# Shaping a two-helix minibinder for a ubiquitin-conjugating enzyme

The target, a ubiquitin-conjugating enzyme from Carpediemonas membranifera (possibly one domain of it), has the sequence MGEDSQMHSRNETMSRIMRDLMKMHSDSPPGISAAPVSDDIMHWQAIILGPEDTPWENGIFELTVDFPDDYPHKPPRFKFVTNMYHPNIYVDGSICLDILQTNWSSVYDISAVLNSIRSLLTDPNPNSPANVEAARLFVTDKDAYEQQVFRCVQLSLA

The starting binder, a 75-residue minibinder, has the sequence LEFLKQSLATNKEAETTLVKRLFEVRAEIKASGDPENTAELKEIQRQILEKLKSLRMENGQLEAAIREVERALRQ

The binder met the target with two helices. Its site on the enzyme combined a greasy strand surface (I32 to P36, Q45 to I47, L49 and I60), an acidic rim (E52, D53, E57 and, on a strand, E62) and a helical end near the C-terminus (Q154, S156 and L157).

In the starting model, helix 1 of the binder leaned on the target's L157 through L22 and F23, with L22 also against N58. Helix 2 did most of the work. Binder residues L49, L52, K53 and M57 covered the strands, K42 paired with the target's D53, and R56 paired with its E62 while hydrogen bonding to the backbone of the C-terminal segment.

All structures and outcomes here were computed by a structure prediction model, and no experiment has confirmed them. Each variant carried one mutation and was compared with the parent, meaning the best design up to that point.

## Q45R

Q45R, on helix 2 of the binder, was favored by the calculation and became the new parent. Q45 had made only glancing contact with the target's E57 and N58. R45 formed salt bridges with the target's E52 and E57. The likely reason is charge: a neutral side chain gave way to a positive one beside two acids. Elsewhere, binder K53 gained contact with the target's I32, while L22 lost N58 and R56 lost its packing against L157.

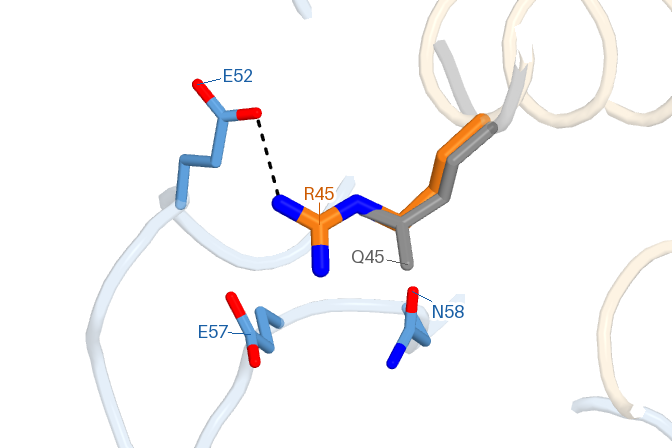
Close-up of Q45R, with the old side chain in gray, the new one in orange and the target's E52, E57 and N58 in blue. These views use one predicted model apiece and draw its polar contacts as dashes; the text counts only contacts that most of the models share.

## K51R

K51R, also on helix 2, made no real difference in the calculation, so the parent stayed as it was. Neither K51 nor R51 held a steady contact with the target. Both side chains are positively charged, and with no partner in reach a neutral result is unsurprising.

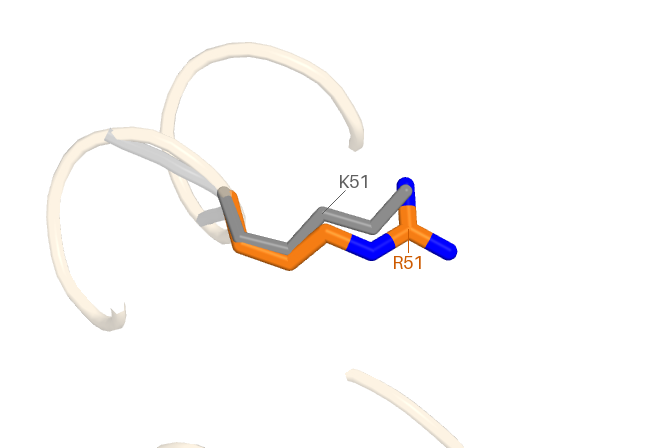
Close-up of K51R, where no target residue lies close enough to be drawn.

## F23Y

F23Y, on helix 1, was favored by the calculation, and the parent now carried both Q45R and F23Y. F23 had packed against the target's L157. Y23 touched L157 and Q154 only lightly, so the contacts alone do not account for the gain. One possible inference is that tyrosine keeps an aromatic ring while adding a polar group that suits a partly polar neighborhood.

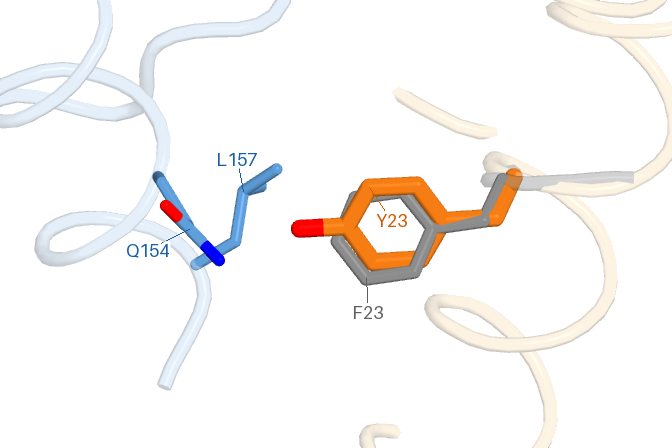
Close-up of F23Y with the target's Q154 and L157.

## L52I

L52I, in the middle of helix 2, came out level with the parent, which was kept. Both L52 and I52 packed against the target's I60, and binder E50 picked up a contact with the target's L49. The two side chains are similar in size and equally greasy, which probably explains why the exchange was neutral.

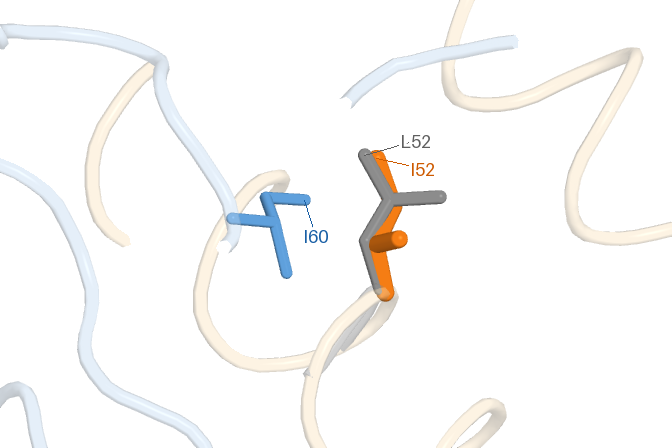
Close-up of L52I with the target's I60.

## E36K

E36K, near the start of helix 2, was neither favored nor disfavored by the calculation, and the parent did not change. The mutation reversed a charge, yet neither E36 nor K36 had a steady contact with the target. Charge seems to matter little here, presumably because nothing on the enzyme is near enough to respond.

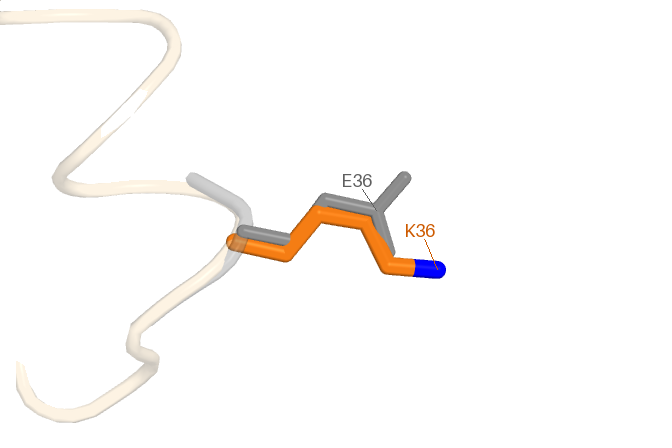
Close-up of E36K, where no target residue lies close enough to be drawn.

## V19I

V19I, on helix 1, ranked about equal to the parent, which was retained. V19 brushed the target's L157, and I19 did the same. The slightly larger greasy side chain established no firmer contact, in keeping with a position at the margin of the interface.

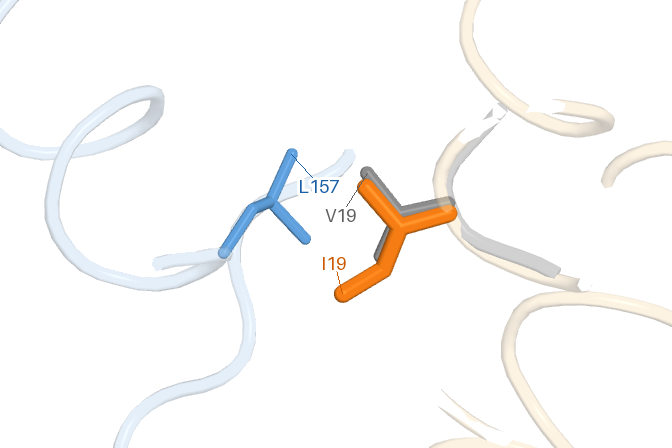
Close-up of V19I with the target's L157.

## A64V

A64V, toward the far end of helix 2, was another even result in the calculation, and the parent carried on unchanged. A64 packed against the target's V37, as did V64. The added bulk was apparently accommodated, but it brought no new partner.

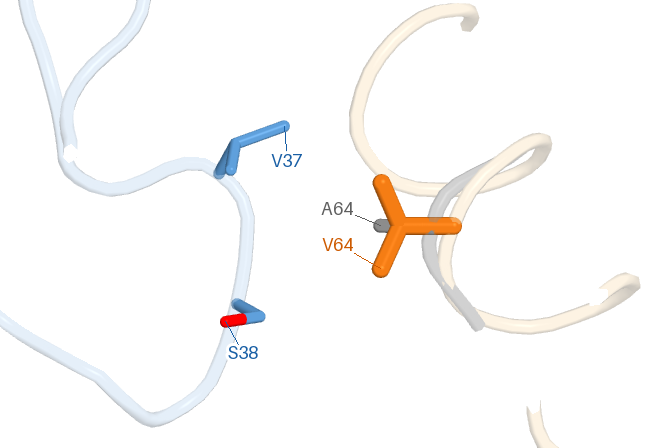
Close-up of A64V with the target's V37 and S38.

## R26M

R26M, on helix 1, was strongly disfavored by the calculation, and the parent was kept. R26 had packed against the target's N58. With M26 the model no longer placed the binder with confidence, so the variant's own contacts cannot be interpreted. The mutation removed a positive charge and left a greasy side chain facing a polar residue, a plausible source of the trouble.

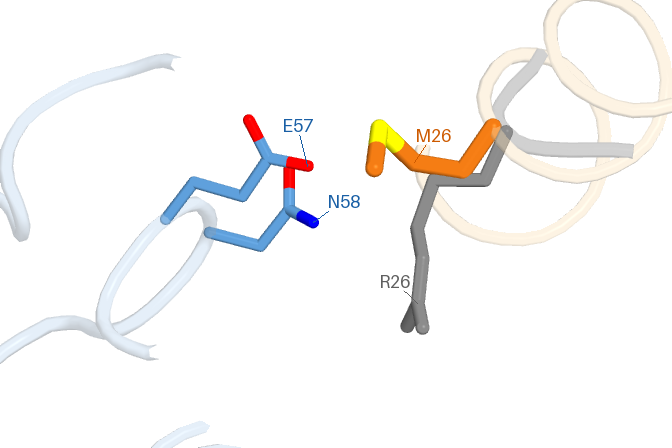
Close-up of R26M, with the variant laid onto the earlier design's pose and the target's E57 and N58 drawn.

## Y23N

Y23N returned to the helix 1 position altered earlier and was strongly disfavored by the calculation; the parent kept its tyrosine. Y23 had touched the target's Q154 and L157 lightly, whereas N23 had no steady contact and the binder settled in a different pose. Asparagine is polar but has no aromatic ring. Since both phenylalanine and tyrosine fared much better, the ring is the likelier requirement.

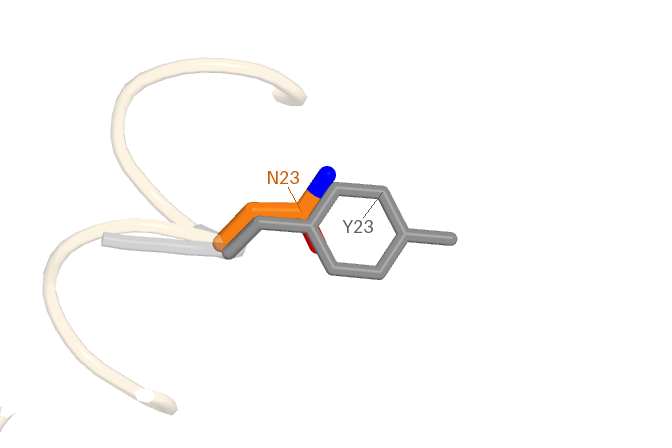
Close-up of Y23N, with the old binder laid onto the new pose and no target residue close enough to be drawn.

## M57I

M57I, on helix 2, was disfavored by the calculation, and the parent remained in place. M57 had packed against the target's S33, A34, A35, Q45 and I47. I57 kept S33, Q45 and I47 but lost both alanines, although the backbone hydrogen bond from position 57 to Q45 survived. Nearby, K53 lost its hydrogen bond to S33 and R56 lost one to the backbone of L157, while binder R45 gained packing on E57. The shorter, branched side chain probably covered this surface less fully.

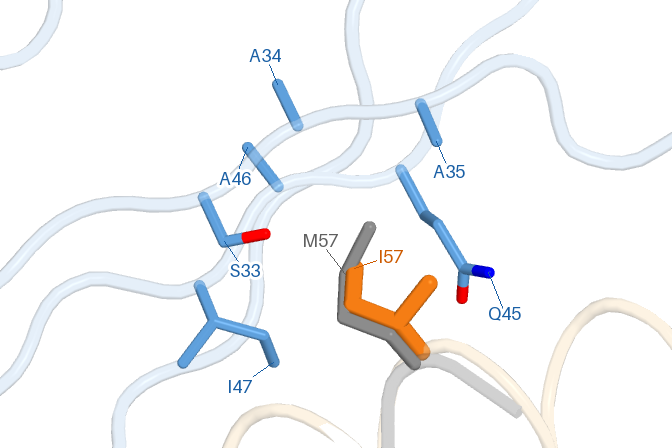
Close-up of M57I with the target's S33, A34, A35, Q45, A46 and I47.

## A64F

A64F placed a large aromatic side chain at the position where valine had been tried, and the calculation showed no clear preference. The parent kept its alanine. F64 packed against the target's V37, as A64 had, and also reached S38. That extra contact brought no predicted benefit, which suggests that filling space here counts for little.

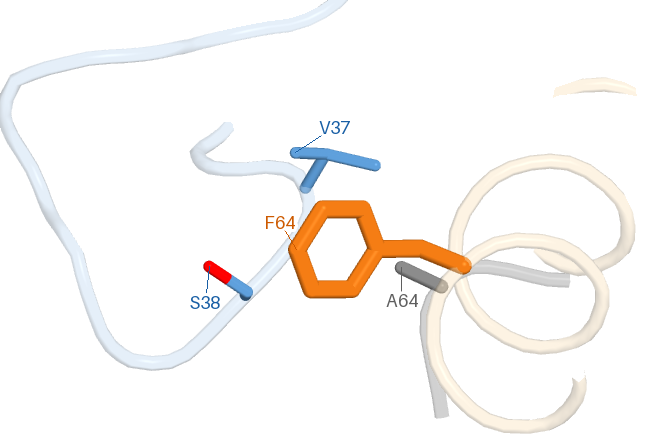
Close-up of A64F with the target's V37 and S38.

## K42H

K42H, in the first half of helix 2, was strongly disfavored by the calculation, so the parent retained its lysine. K42 had formed a salt bridge with the target's D53, and H42 had no steady contact. The pose shifted too: R45 lost its salt bridge with E57, and E50 lost its side-chain hydrogen bond to the backbone of G31. Histidine is shorter than lysine and usually uncharged at neutral pH, so it was probably a poor substitute opposite an acid.

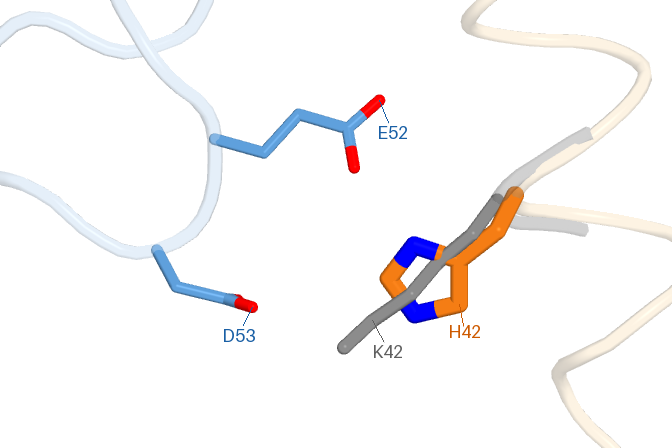
Close-up of K42H with the target's E52 and D53.

## Q61M

Q61M, on helix 2, was strongly disfavored by the calculation and was not carried forward. In the parent, the Q61 side chain hydrogen bonded to the backbone of the target's P36 and packed against V37. M61 packed against S38 instead, in a different pose. Methionine is similar in length but cannot replace glutamine's hydrogen bond, a reasonable explanation for the loss.

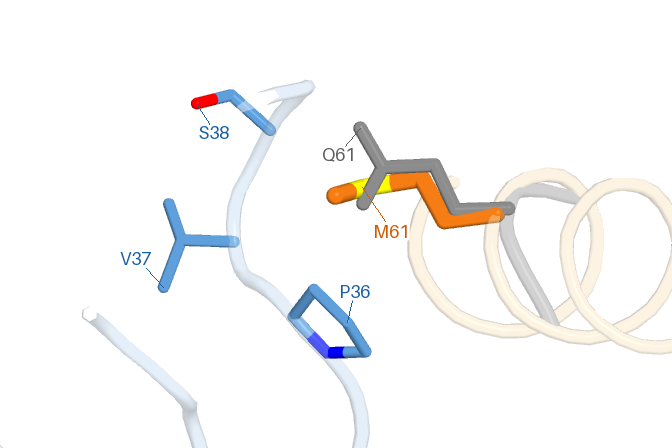
Close-up of Q61M, with the old binder laid onto the new pose and the target's P36, V37 and S38 drawn.

## R56A

R56A, on helix 2, was strongly disfavored by the calculation, leaving the parent as it stood. The R56 side chain had formed a salt bridge with the target's E62 and hydrogen bonds to the backbone of S156 and L157. A56 retained none of these and merely packed against I47. Removing both the charge and the reach of arginine probably left those polar partners unanswered.

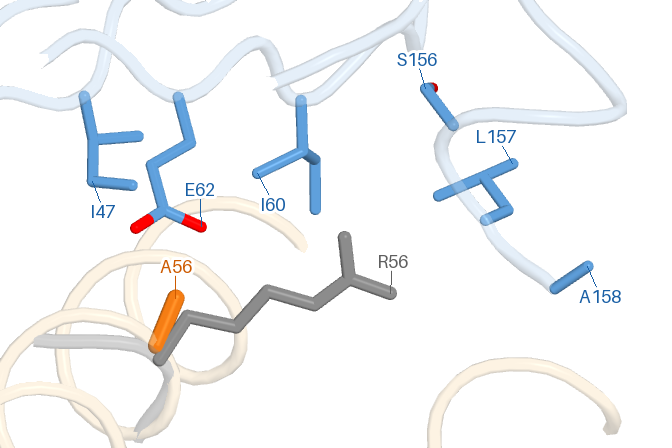
Close-up of R56A with the target's I47, I60, E62, S156, L157 and A158.

## R26L

R26L tested a second greasy replacement at this helix 1 position and was strongly disfavored by the calculation. The parent kept R26 and its packing against the target's N58. As with methionine, the model gave no trustworthy placement for the variant. Two uncharged, greasy side chains had now fared badly here, which strengthens the inference that a polar, positive residue suits this spot.

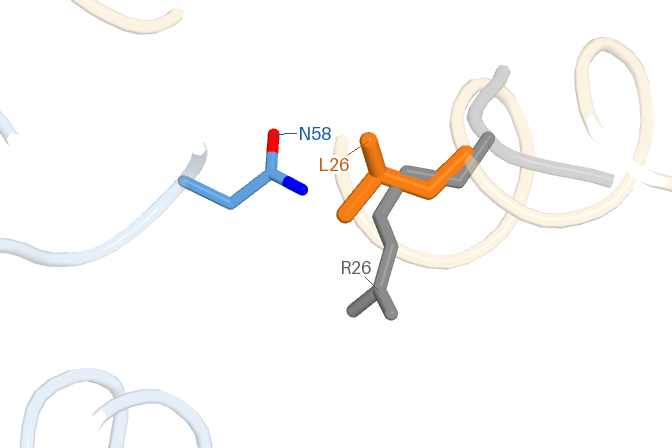
Close-up of R26L, with the variant laid onto the earlier design's pose and the target's N58 drawn.

## A64L

A64L, the third replacement at this position, was disfavored by the calculation, and alanine stayed in the parent. L64 packed against the target's V37 and S38, just as F64 had. The backbone hydrogen bond to the target's Q45 moved from binder residue 57 to residue 56. Size and greasiness cannot explain the result, because valine and phenylalanine were both neutral; the contacts leave the difference unresolved.

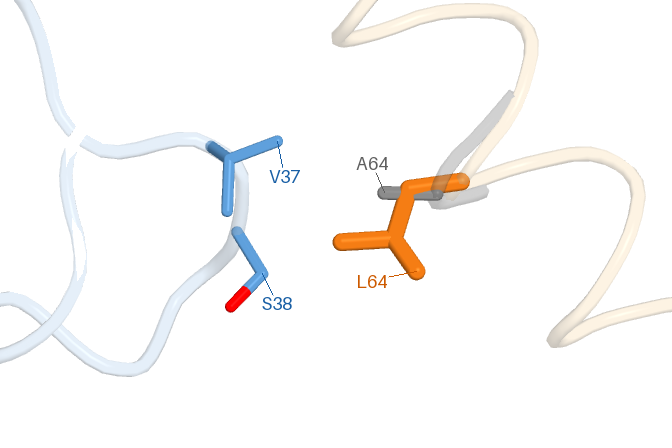
Close-up of A64L with the target's V37 and S38.

## R56T

R56T gave position 56 a small polar side chain and was strongly disfavored by the calculation, so the parent kept its arginine. The variant had no reliable predicted placement, and its contacts cannot be read. Threonine can form hydrogen bonds but is short and uncharged. Polarity alone was evidently not enough to replace R56 opposite E62.

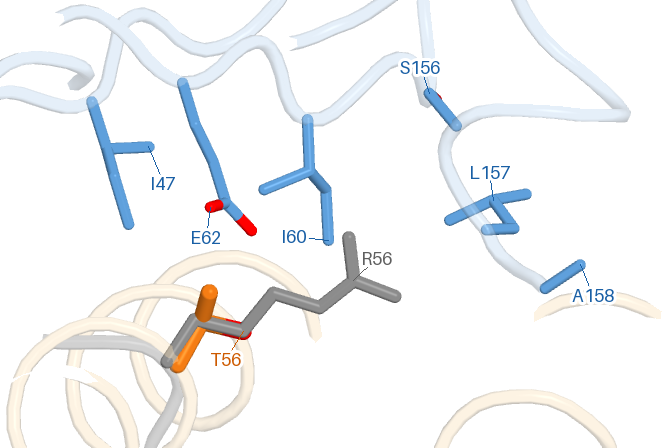
Close-up of R56T, with the variant laid onto the earlier design's pose and the target's I47, I60, E62, S156, L157 and A158 drawn.

## L49D

L49D, on helix 2, was strongly disfavored by the calculation and did not replace the parent. Binder L49 had packed against the target's N58 and I60. D49 kept no steady contact, and the binder took up a different pose. Putting a negative charge in place of a greasy side chain beside I60 is the probable cause.

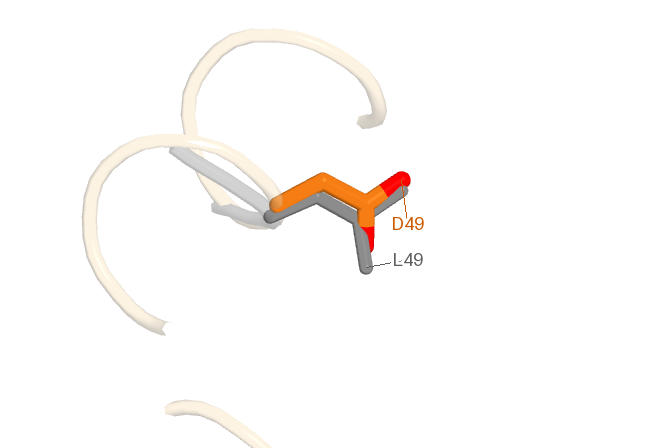
Close-up of L49D, with the old binder laid onto the new pose and no target residue close enough to be drawn.

## The final design

The best design was the parent carrying Q45R and F23Y, which the calculation strongly favored over the starting binder: LEFLKQSLATNKEAETTLVKRLYEVRAEIKASGDPENTAELKEIRRQILEKLKSLRMENGQLEAAIREVERALRQ

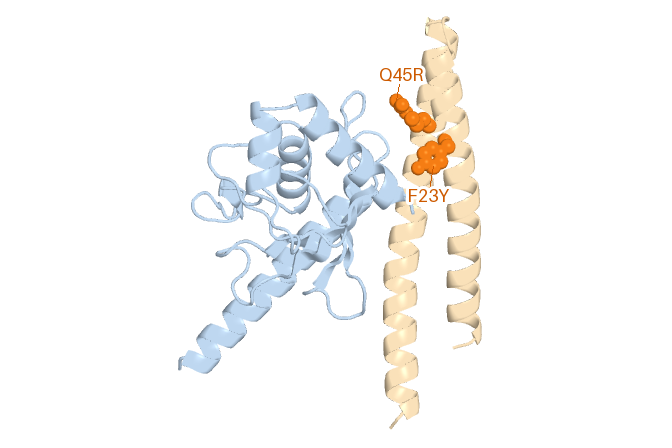
The whole final complex, with the target in pale blue, the binder in pale orange and the side chains that differ from the start shown as orange spheres.

## What this target wants from a binder

The predictions favor a helix 2 that presents positive charge to the enzyme's acids. R45 facing E52 and E57 was an improvement, K42 facing D53 could not be exchanged for histidine, and R56 near E62 could not be exchanged for alanine or threonine. On helix 1, R26 beside N58 also appears valuable, since methionine and leucine both failed there in the model.

Between these charges, the strands call for greasy side chains. L49 should not become acidic, position 52 accepted leucine or isoleucine equally, and M57 was preferred to isoleucine. K53 also lies across this surface, but it was never varied, so its importance is untested. Q61 seems to be needed for its hydrogen bond to the backbone of P36, which methionine could not supply.

Position 23 favors an aromatic residue, with tyrosine ahead of phenylalanine and asparagine far behind, though the contacts do not fully show why. Positions 19, 36 and 51 tolerated the single change tried at each. Position 64 tolerated valine and phenylalanine but not leucine, so alanine remains the simple choice. Overall, the predictions advise against giving up charge opposite the acids, placing charge against the greasy strands, or expecting added bulk at the edge to help.